# Side-chain replacements in a minibinder for adenosylcobinamide kinase

The target was adenosylcobinamide kinase from Bacillales.

Target sequence: MHFVTGGAYNGKRKWVKKHYPTASYWCSAYDGAKMEPPVEGEDHYVVVVEGVEHWVGALLEEETTLSAVREKMAKGVQAWLEWEKENDKRKLIIIGTDISKGIVPIEKHDRMWRDGVGWVYQDIAEQAEKMDVIWYGVAQQLK

Starting binder sequence: GPLYIFIPPLNPSEEAFKKLRDAHKKVGIKDPYDITAEAELLEKIDDKTFLYKIIVISKDGKRLTMEATFYPDGVLFKILN

Here is the predicted structure of the unmutated complex.
């Protein structure tokens, strides 16, 4: 799996579209999608999962602890990793906005969101084969 | 003199990000989702160090021009306007 992160100004979607032009399915939290792999019988090989920080935010409104949010996100990521592993033609790209690098102000209640995103991104980074931070369309490869 | 902002890839200081945000606001770029960026490699300083010219353009045509030096341990932004 390829993890792509960076701040809101930094062109992550455009960078991913350029480097993965054959991506046929975009699982977007911004569109209300669940963090779930495609159903059986759909022919998707290169898939982008985006808006990890948005799913974390939504789960924080439902759960009482950051640990519960982290665990649910880890289960979602694991399901996608298993989907990728089932076929060697599959490629998973996960996009997450680094809200600590954002130009948008962070209010006090958003500190739990920032902390939750940070923990989830550590978990995703540990599972990634490749990780890039995007700065104004320029990639800084960390893995 | 020009403003320099160093940002590591992990655990950046809020002060460094505030300086970068302020540079965007100074040229009138207020919406983080309505920008494009153009980046041109100016020089490969060594195998791990690269100098870029970066132009950030808002939907309404506001521009921020920077140089960015990519080091293994972070990015040094030089604000040109």
């Amino acid at each position: 799996m390829h993890f792509v992160t960076g701040g809101a100004y930094n062109g992550k979607r455009k960078w991913v579209k350029k480097h993965y032009p054959t991506a046929s399915y975009w699982c977007s939290a911004y569109d209300g999608a669940k963090m779930e792999p495609p159903v059986e019988g759909e022919d998707h090989y290169v898939v982008v999962v985006e808006g990890v920080e948005h799913w974390v935010g939504a789960l924080l409104e439902e759960e009482t602890t950051l640990s519960a949010v982290r665990e649910k996100m880890a289960k979602g990521v694991q399901a996608w990793l298993e989907w990728e592993k089932e076929n060697d033609k599959r490629k998973l790209i996960i996009i997450g906005t680094d809200i600590s690098k954002g130009i948008v102000p962070i209010e006090k209640h958003d500190r739990m969101w920032r902390d939750g995103v940070g923990w989830v991104y550590q978990d995703i980074a540990e599972q990634a084969e490749k990780m890039d931070v995007i700065w104004y369309g320029v990639a800084q490869q960390l893995k | 003199g020009p403003l320099y902002i160093f940002i590591p890839p992990l655990n950046p200081s809020e002060e460094a990000f505030k300086k970068l945000r302020d540079a965007h606001k100074k040229v009138g770029i207020k919406d983080p989702y309505d920008i494009t960026a153009e980046a041109e490699l100016l020089e490969k300083i060594d195998d791990k160090t690269f100098l870029y010219k970066i132009i950030v353009i808002s939907k309404d045509g506001k521009r921020l021009t920077m140089e960015a030096t990519f080091y293994p341990d972070g990015v040094l932004f030089k604000i040109l306007n």

All structures and outcomes below were computed from a structural model and remain plausible predictions, untested by measurement.

## The binder's sheet and first helix

Y52W+M66F+F70Y, made in the starting binder as the first template, was computed to be unfavorable. In the template, Y52 lay against target V138, M66 against target Y136, and F70 against target W135, V138 and Q140. The new design could not be placed reliably on the target, so its contacts are unknown. All three side chains grew and may have crowded the interface, although none was tested alone. The template was retained.

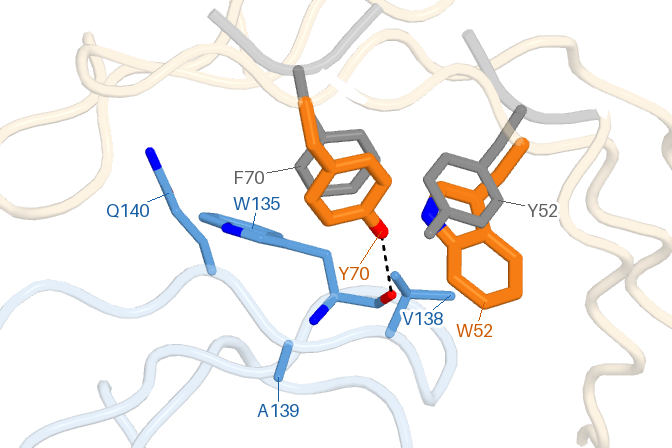
Binder replacements F70Y and Y52W near target W135, V138, A139 and Q140, with old side chains in gray, new ones in orange and target residues in blue. These views use one predicted model apiece and draw its polar contacts as dashes; the text follows the consensus of the predictions, so the two can differ.

P9L+A37F+V56P gave a better predicted binder and became the template. In strand 2, F37 kept alanine's contact with target Y136 and also reached target N10, suggesting room for a large ring there. P56 met Y136 as valine had. In the loop after strand 1, L9 still touched target L142 but lacked proline's backbone hydrogen bond to target K101, and binder Y33 lost its contact with target A8. The added aromatic packing may have outweighed these losses, but the three replacements share the credit.

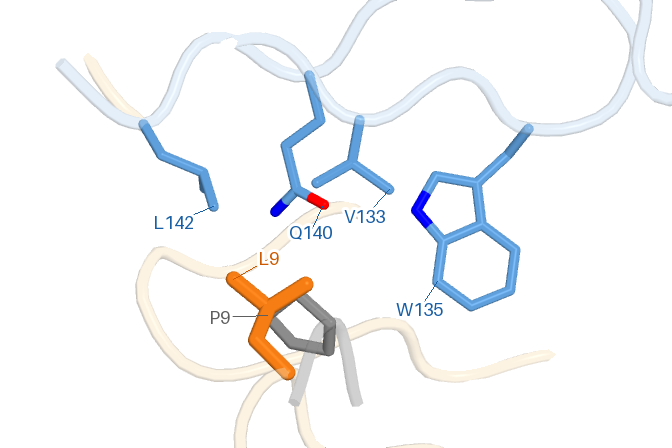
Binder replacement P9L beside target V133, W135, Q140 and L142.

With F17S+M66K+V75T, the modelled interaction became much weaker, and the design was set aside. F17, in helix 1, had covered target S100, K101 and W135, while M66 rested on target Y136 and V75 on W135. No dependable binding arrangement emerged for the variant. Exchanging three nonpolar side chains for two hydroxyl-bearing ones and a charge probably stripped away the hydrophobic cover of the target's rings.

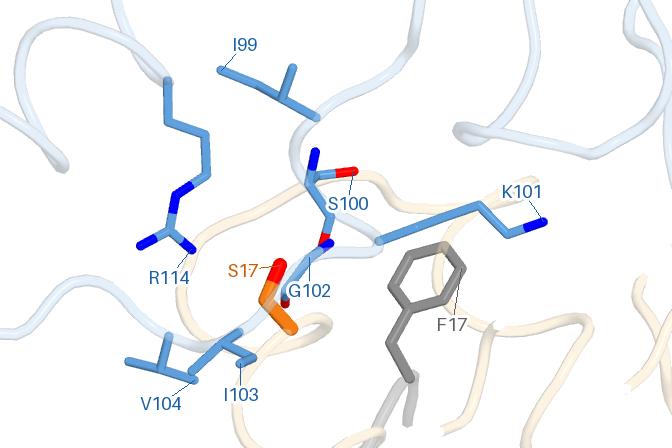
Binder replacement F17S, overlaid on the template's pose, near target S100, K101, G102 and I103.

## Outlying positions and the loop after strand 1

The single replacement L41P was strongly favored by the calculation and was carried forward. Position 41, in strand 2, had no persistent contact with the target as either leucine or proline, so contacts do not explain the gain. Proline restricts the backbone and may have helped hold the sheet in a suitable shape.

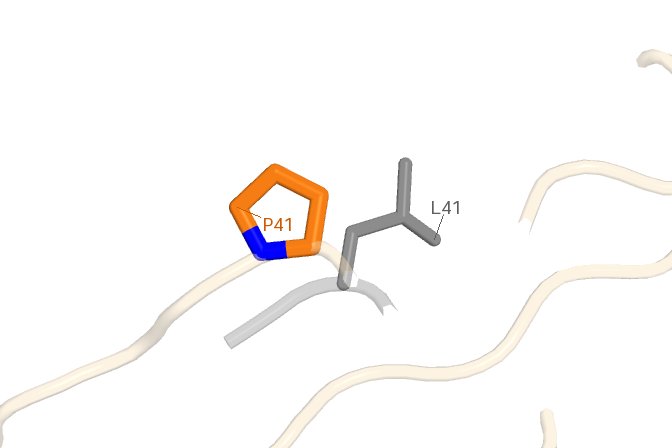
Binder replacement L41P, with no target residue close enough to be drawn.

K18E was computed to be essentially neutral and was not adopted. Neither side chain at this helix 1 position engaged the target consistently, which probably explains why reversing the charge mattered so little.

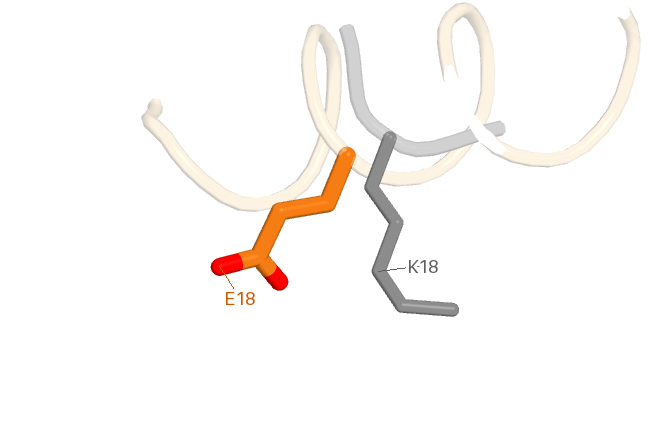
Binder replacement K18E, with no target residue within drawing range.

L9F produced a far poorer predicted binder, and leucine stayed. In this template L9 lay against target Q140, whereas phenylalanine touched W135 and L142 as well. Reaching more target residues was therefore no guarantee of a better design. The broad, rigid ring may have fitted this corner less comfortably than a branched aliphatic side chain.

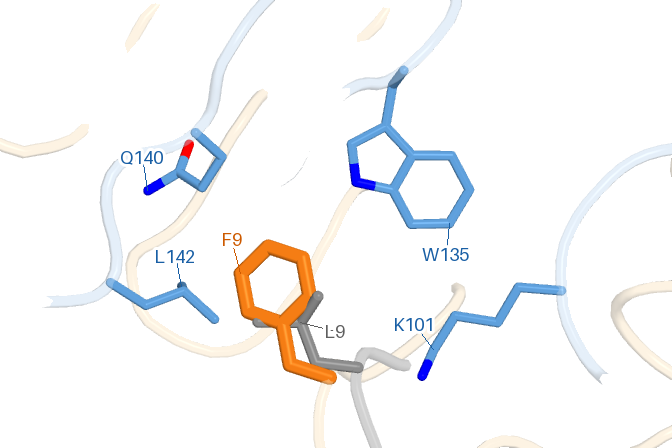
Binder replacement L9F among target K101, W135, Q140 and L142.

## Around target W135 to Q140

The calculation strongly disfavored I7F+E14L+F50Y, which was discarded. F7 met target W135 as isoleucine had, and L14 grazed target I106, where glutamate had made no lasting contact. F50 had only brushed target V138, A139 and Q140, while Y50 formed a hydrogen bond to the A139 backbone. Elsewhere, binder F17 gained contacts with target I103, V104 and P105, and binder H24 stopped packing against target Y136. These changes suggest that helix 1 shifted, perhaps to accommodate the bulkier F7, at a cost the new hydrogen bond did not offset.

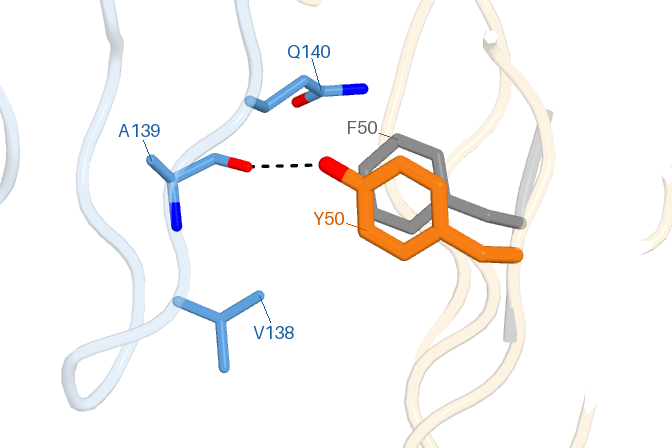
Binder replacement F50Y next to target V138, A139 and Q140.

F70N alone made the modelled interaction much weaker and was rejected. From strand 4, the phenylalanine ring had spanned target W135, V138 and Q140, and with asparagine the model no longer found a convincing complex. A short polar amide offers little surface to a tryptophan and a valine, so the result points to F70 as a hydrophobic anchor.

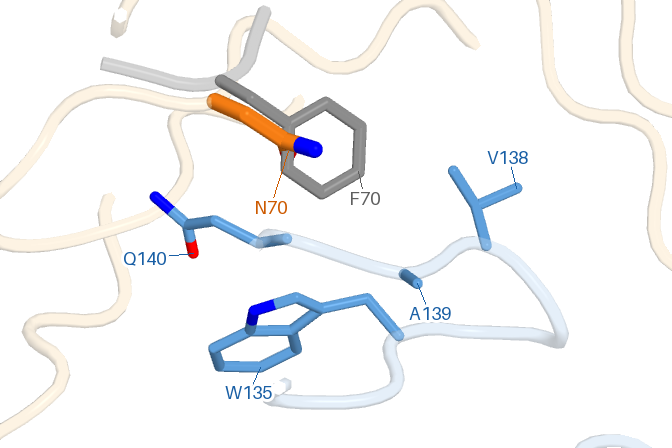
Binder replacement F70N facing target W135, V138, A139 and Q140.

L20I+R21S+F37Q was computed to be unfavorable, leaving the template unchanged. In helix 1, position 20 exchanged target Y136 for target I103. S21 formed a hydrogen bond to the I103 backbone, where arginine had only skimmed target G102. Q37 kept the contact with Y136 but no longer reached target N10. Binder I35 also came against Y136, while binder H24 lost its hydrogen bond to that residue. Poorer enclosure of the target tyrosine is a plausible cause, though it cannot be assigned to one replacement.

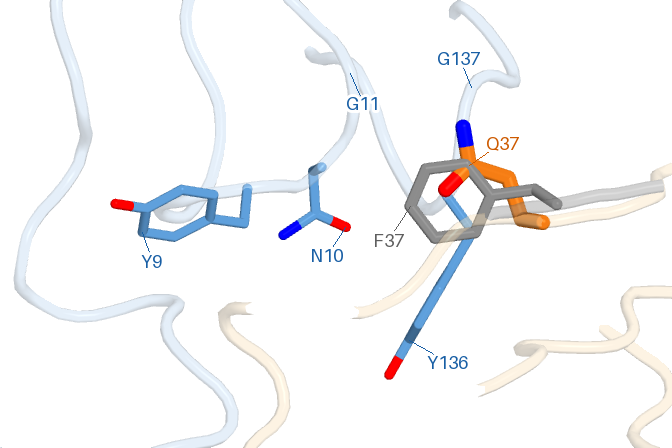
Binder replacement F37Q near target Y9, N10, G11, Y136 and G137.

A far poorer predicted binder resulted from F17D+I54M+F70Y, and it was dropped. In the template, F17 lay on target K101 and G102, I54 bridged target Y136 and V138, and F70 covered its patch at target W135. The variant's position on the target was too uncertain to assign contacts. Aspartate removed a nonpolar surface, methionine added flexibility, and tyrosine brought a hydroxyl to a largely hydrophobic site. Both designs containing F70Y were disfavored, but each carried other changes.

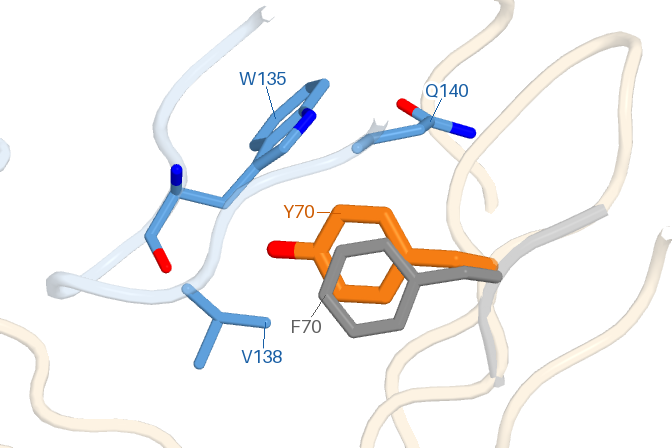
Binder replacement F70Y, superimposed on the template's pose, with target W135, V138 and Q140.

A39Y+I54V+G74T was likewise strongly disfavored by the calculation and was not kept. A39 had lain just within reach of target Y136 and V138, I54 had packed against both, and G74 had lightly touched target Q140. No reliable complex was obtained. Tyrosine and threonine may have needed more room than the small residues left, while valine would have shortened the reach of position 54.

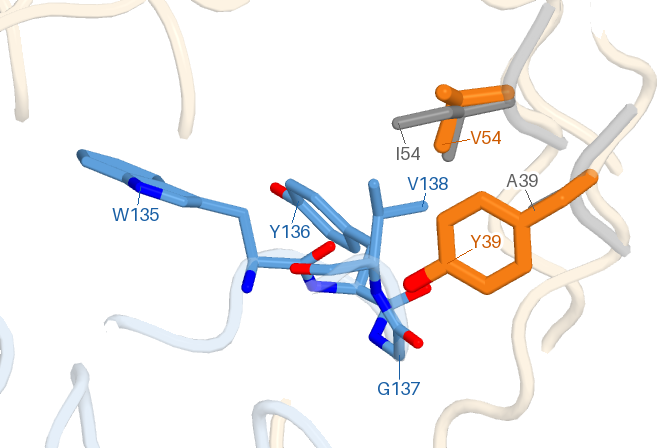
Binder replacements A39Y and I54V, laid onto the template's pose, beside target W135, Y136, G137 and V138.

Y71F left the modelled interaction about as strong as before, and the template kept its tyrosine. Both residues formed a hydrogen bond to target Q140 through the backbone of strand 4. That bond does not involve the side-chain hydroxyl, which appeared dispensable.

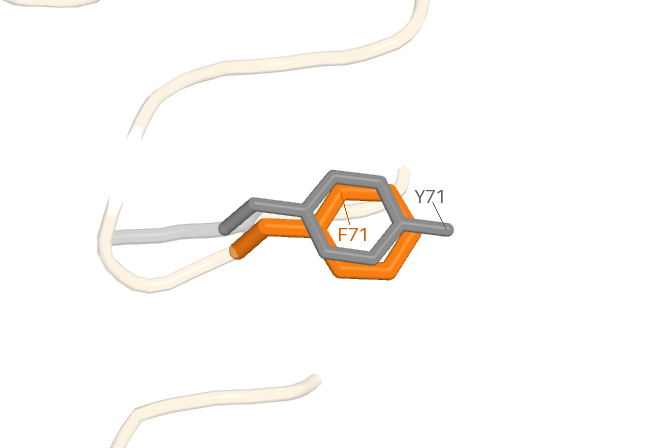
Binder replacement Y71F, with no target residue near enough to be shown.

## The helix, loops and neighboring strands

F17L+R21D+P32L was computed to be favorable and became the template. L17 preserved phenylalanine's contacts with target K101 and G102, so an aromatic ring did not seem necessary there. D21 gave up arginine's marginal contact with G102. In the following loop, L32 packed against target Y9, which proline had only grazed, while binder Y33 lost its own contact with that ring. Binder L9 gained target V133, and binder H24 lost its hydrogen bond to target Y136. Better nonpolar packing by the loop leucines could account for the gain, although no replacement was isolated.

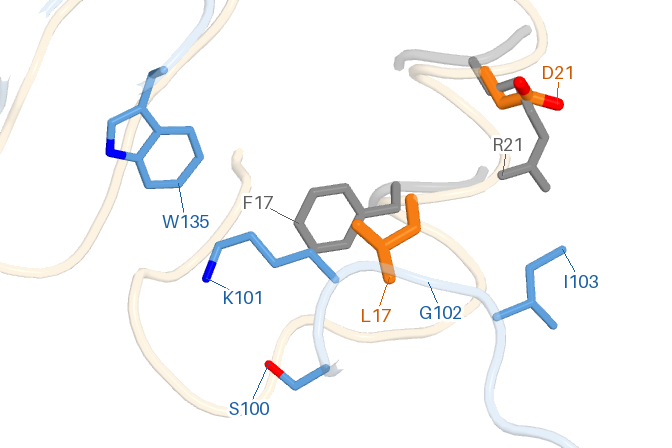
Binder replacements F17L and R21D near target S100, K101, G102, I103 and W135.

The modelled interaction weakened greatly with A39M+F70R+F77I, so the template stood. A39 had made only slight contact with target V138, F70 had covered target W135, V138 and Q140, and F77 in strand 5 had met both W135 and target Y136. The model could not settle on a bound arrangement. Two rings were removed from the hydrophobic center and one gave way to a charge, which probably left both target aromatics poorly covered.

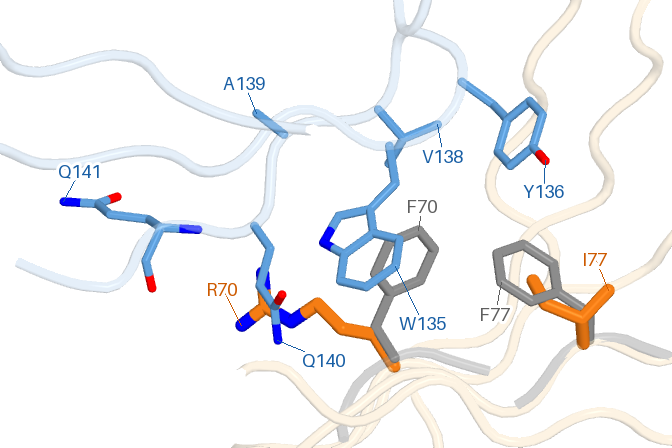
Binder replacements F70R and F77I, overlaid on the template's pose, with target W135, Y136, V138 and Q140.

L10K+K18E+D46S was neither favored nor disfavored to any clear degree and was not carried forward. These positions, in a loop, helix 1 and strand 2 respectively, made no sustained target contact before or after. The result agreed with the earlier tolerance of K18E alone.

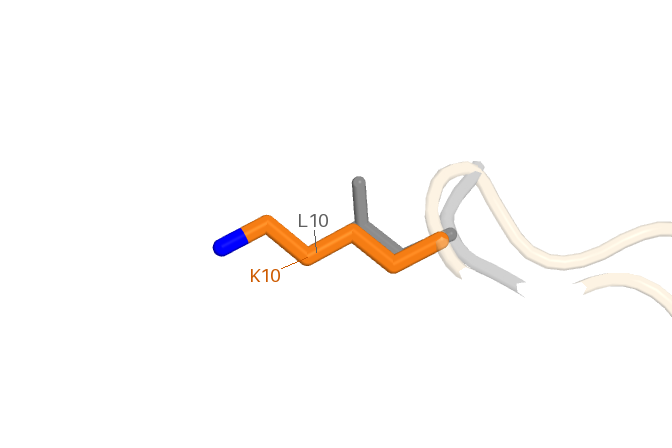
Binder replacement L10K, with no target residue close enough to appear.

K30D gave a poorer predicted binder, and lysine was retained. Neither residue at this loop position held a contact with the target, and binder H24 even regained its hydrogen bond to target Y136. The contacts leave the loss unexplained. The reversed charge may have altered the loop that carries binder L32.

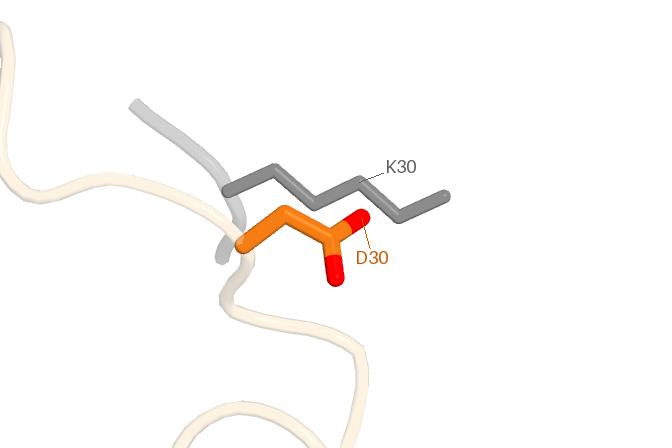
Binder replacement K30D, with no target residue in drawing range.

## The strands facing target W135 and Y136

P8D+F70L+Y71F was computed to be highly unfavorable and was set aside. D8 lost proline's light contacts with target K101 and W135. L70 reached only target Q140, leaving W135 and V138 without the cover that phenylalanine had given. F71 kept the backbone hydrogen bond to Q140, and binder Y33 returned to target Y9. Because Y71F had been neutral in an earlier template, the loss probably came from position 8, position 70 or both. The contacts suggest that a nonpolar side chain at 70 also needs the reach of a ring.

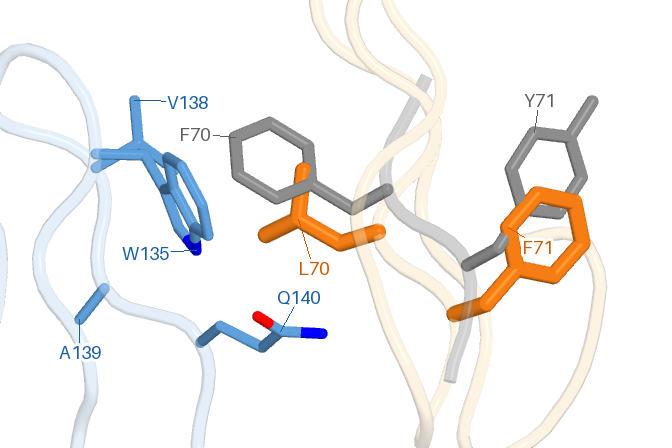
Binder replacements F70L and Y71F beside target W135, V138, A139 and Q140.

The calculation disfavored E14A+P56V+Y71H, and the template was unchanged. A14 lost glutamate's packing against target I103. V56, the starting residue, still met target Y136, and H71 maintained the backbone hydrogen bond to target Q140. Binder H24 regained its hydrogen bond to Y136, but binder I54 lost target V138. The reduced packing may explain the result, which was consistent with a benefit from P56 without establishing one.

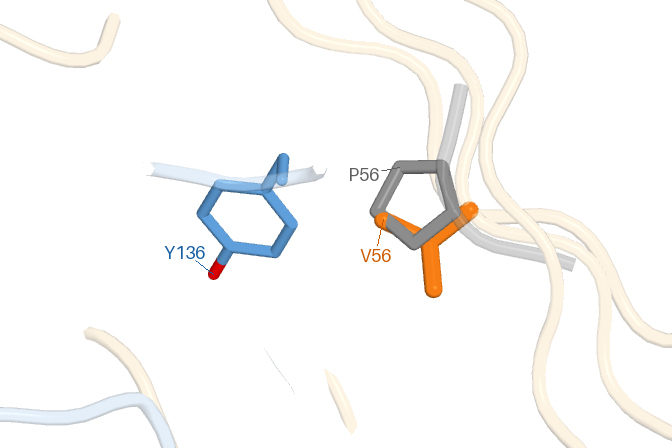
Binder replacement P56V against target Y136.

V75I made the modelled interaction much weaker and was not adopted. Both side chains lay against target W135 from strand 5, and they differ by just one methylene group. Nevertheless, binder I54 lost target V138, binder Y33 took over from L32 at target Y9, and binder H24 formed its hydrogen bond to target Y136. These scattered changes suggest that the space beside W135 was already filled and that the extra bulk shifted the binder.

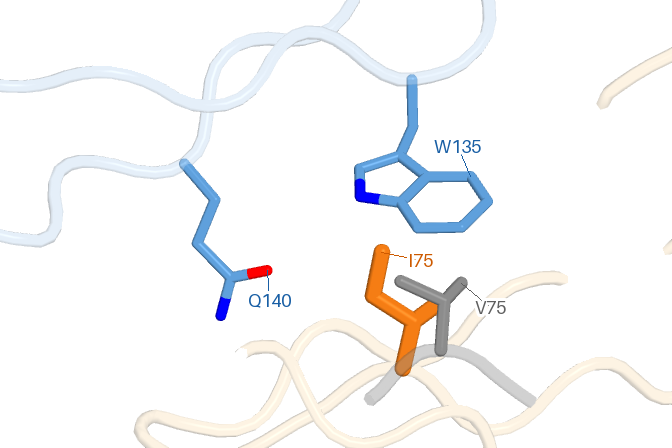
Binder replacement V75I next to target W135 and Q140.

## The resulting complex

The best design carried P9L+F17L+R21D+P32L+A37F+L41P+V56P. It was a far better predicted binder than the starting sequence, and its interface was modelled with confidence.

Final binder sequence: GPLYIFIPLLNPSEEALKKLDDAHKKVGIKDLYDITFEAEPLEKIDDKTFLYKIIPISKDGKRLTMEATFYPDGVLFKILN

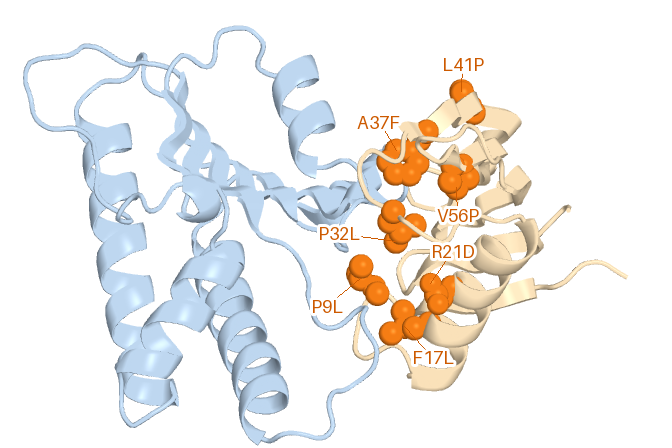
The whole final complex, with the target in pale blue, the binder in pale orange and side chains that differ from the start as orange spheres.

## What this target wants from a binder

The predictions favor a closely fitted hydrophobic surface around target W135, Y136 and V138. Binder I7, L9, F70, V75 and F77 surrounded W135, binder H24, F37, I54, P56, M66 and F77 surrounded Y136, and binder Y52, I54 and F70 covered V138. Single replacements gave the clearest preferences: phenylalanine over asparagine at 70, valine over isoleucine at 75, and leucine over phenylalanine at 9. Every design that replaced F70 was disfavored.

At the edges, the best design used L17 against target K101 and G102, L32 against target Y9, and the F37 ring to reach target N10, although each arrived with other replacements. Binder positions 9 and 71 made backbone hydrogen bonds to target K101 and Q140, and either tyrosine or phenylalanine served at 71. Away from the target, the calculation favored proline at 41 and lysine over aspartate at 30, and tolerated changes at 10, 18 and 46.

The predictions argue against small polar or charged side chains in the hydrophobic center, and against extra bulk at positions 9 and 75. They also caution against judging a design by an added hydrogen bond, since the one from binder H24 to target Y136 reappeared in several poorer predicted binders and was absent from the best.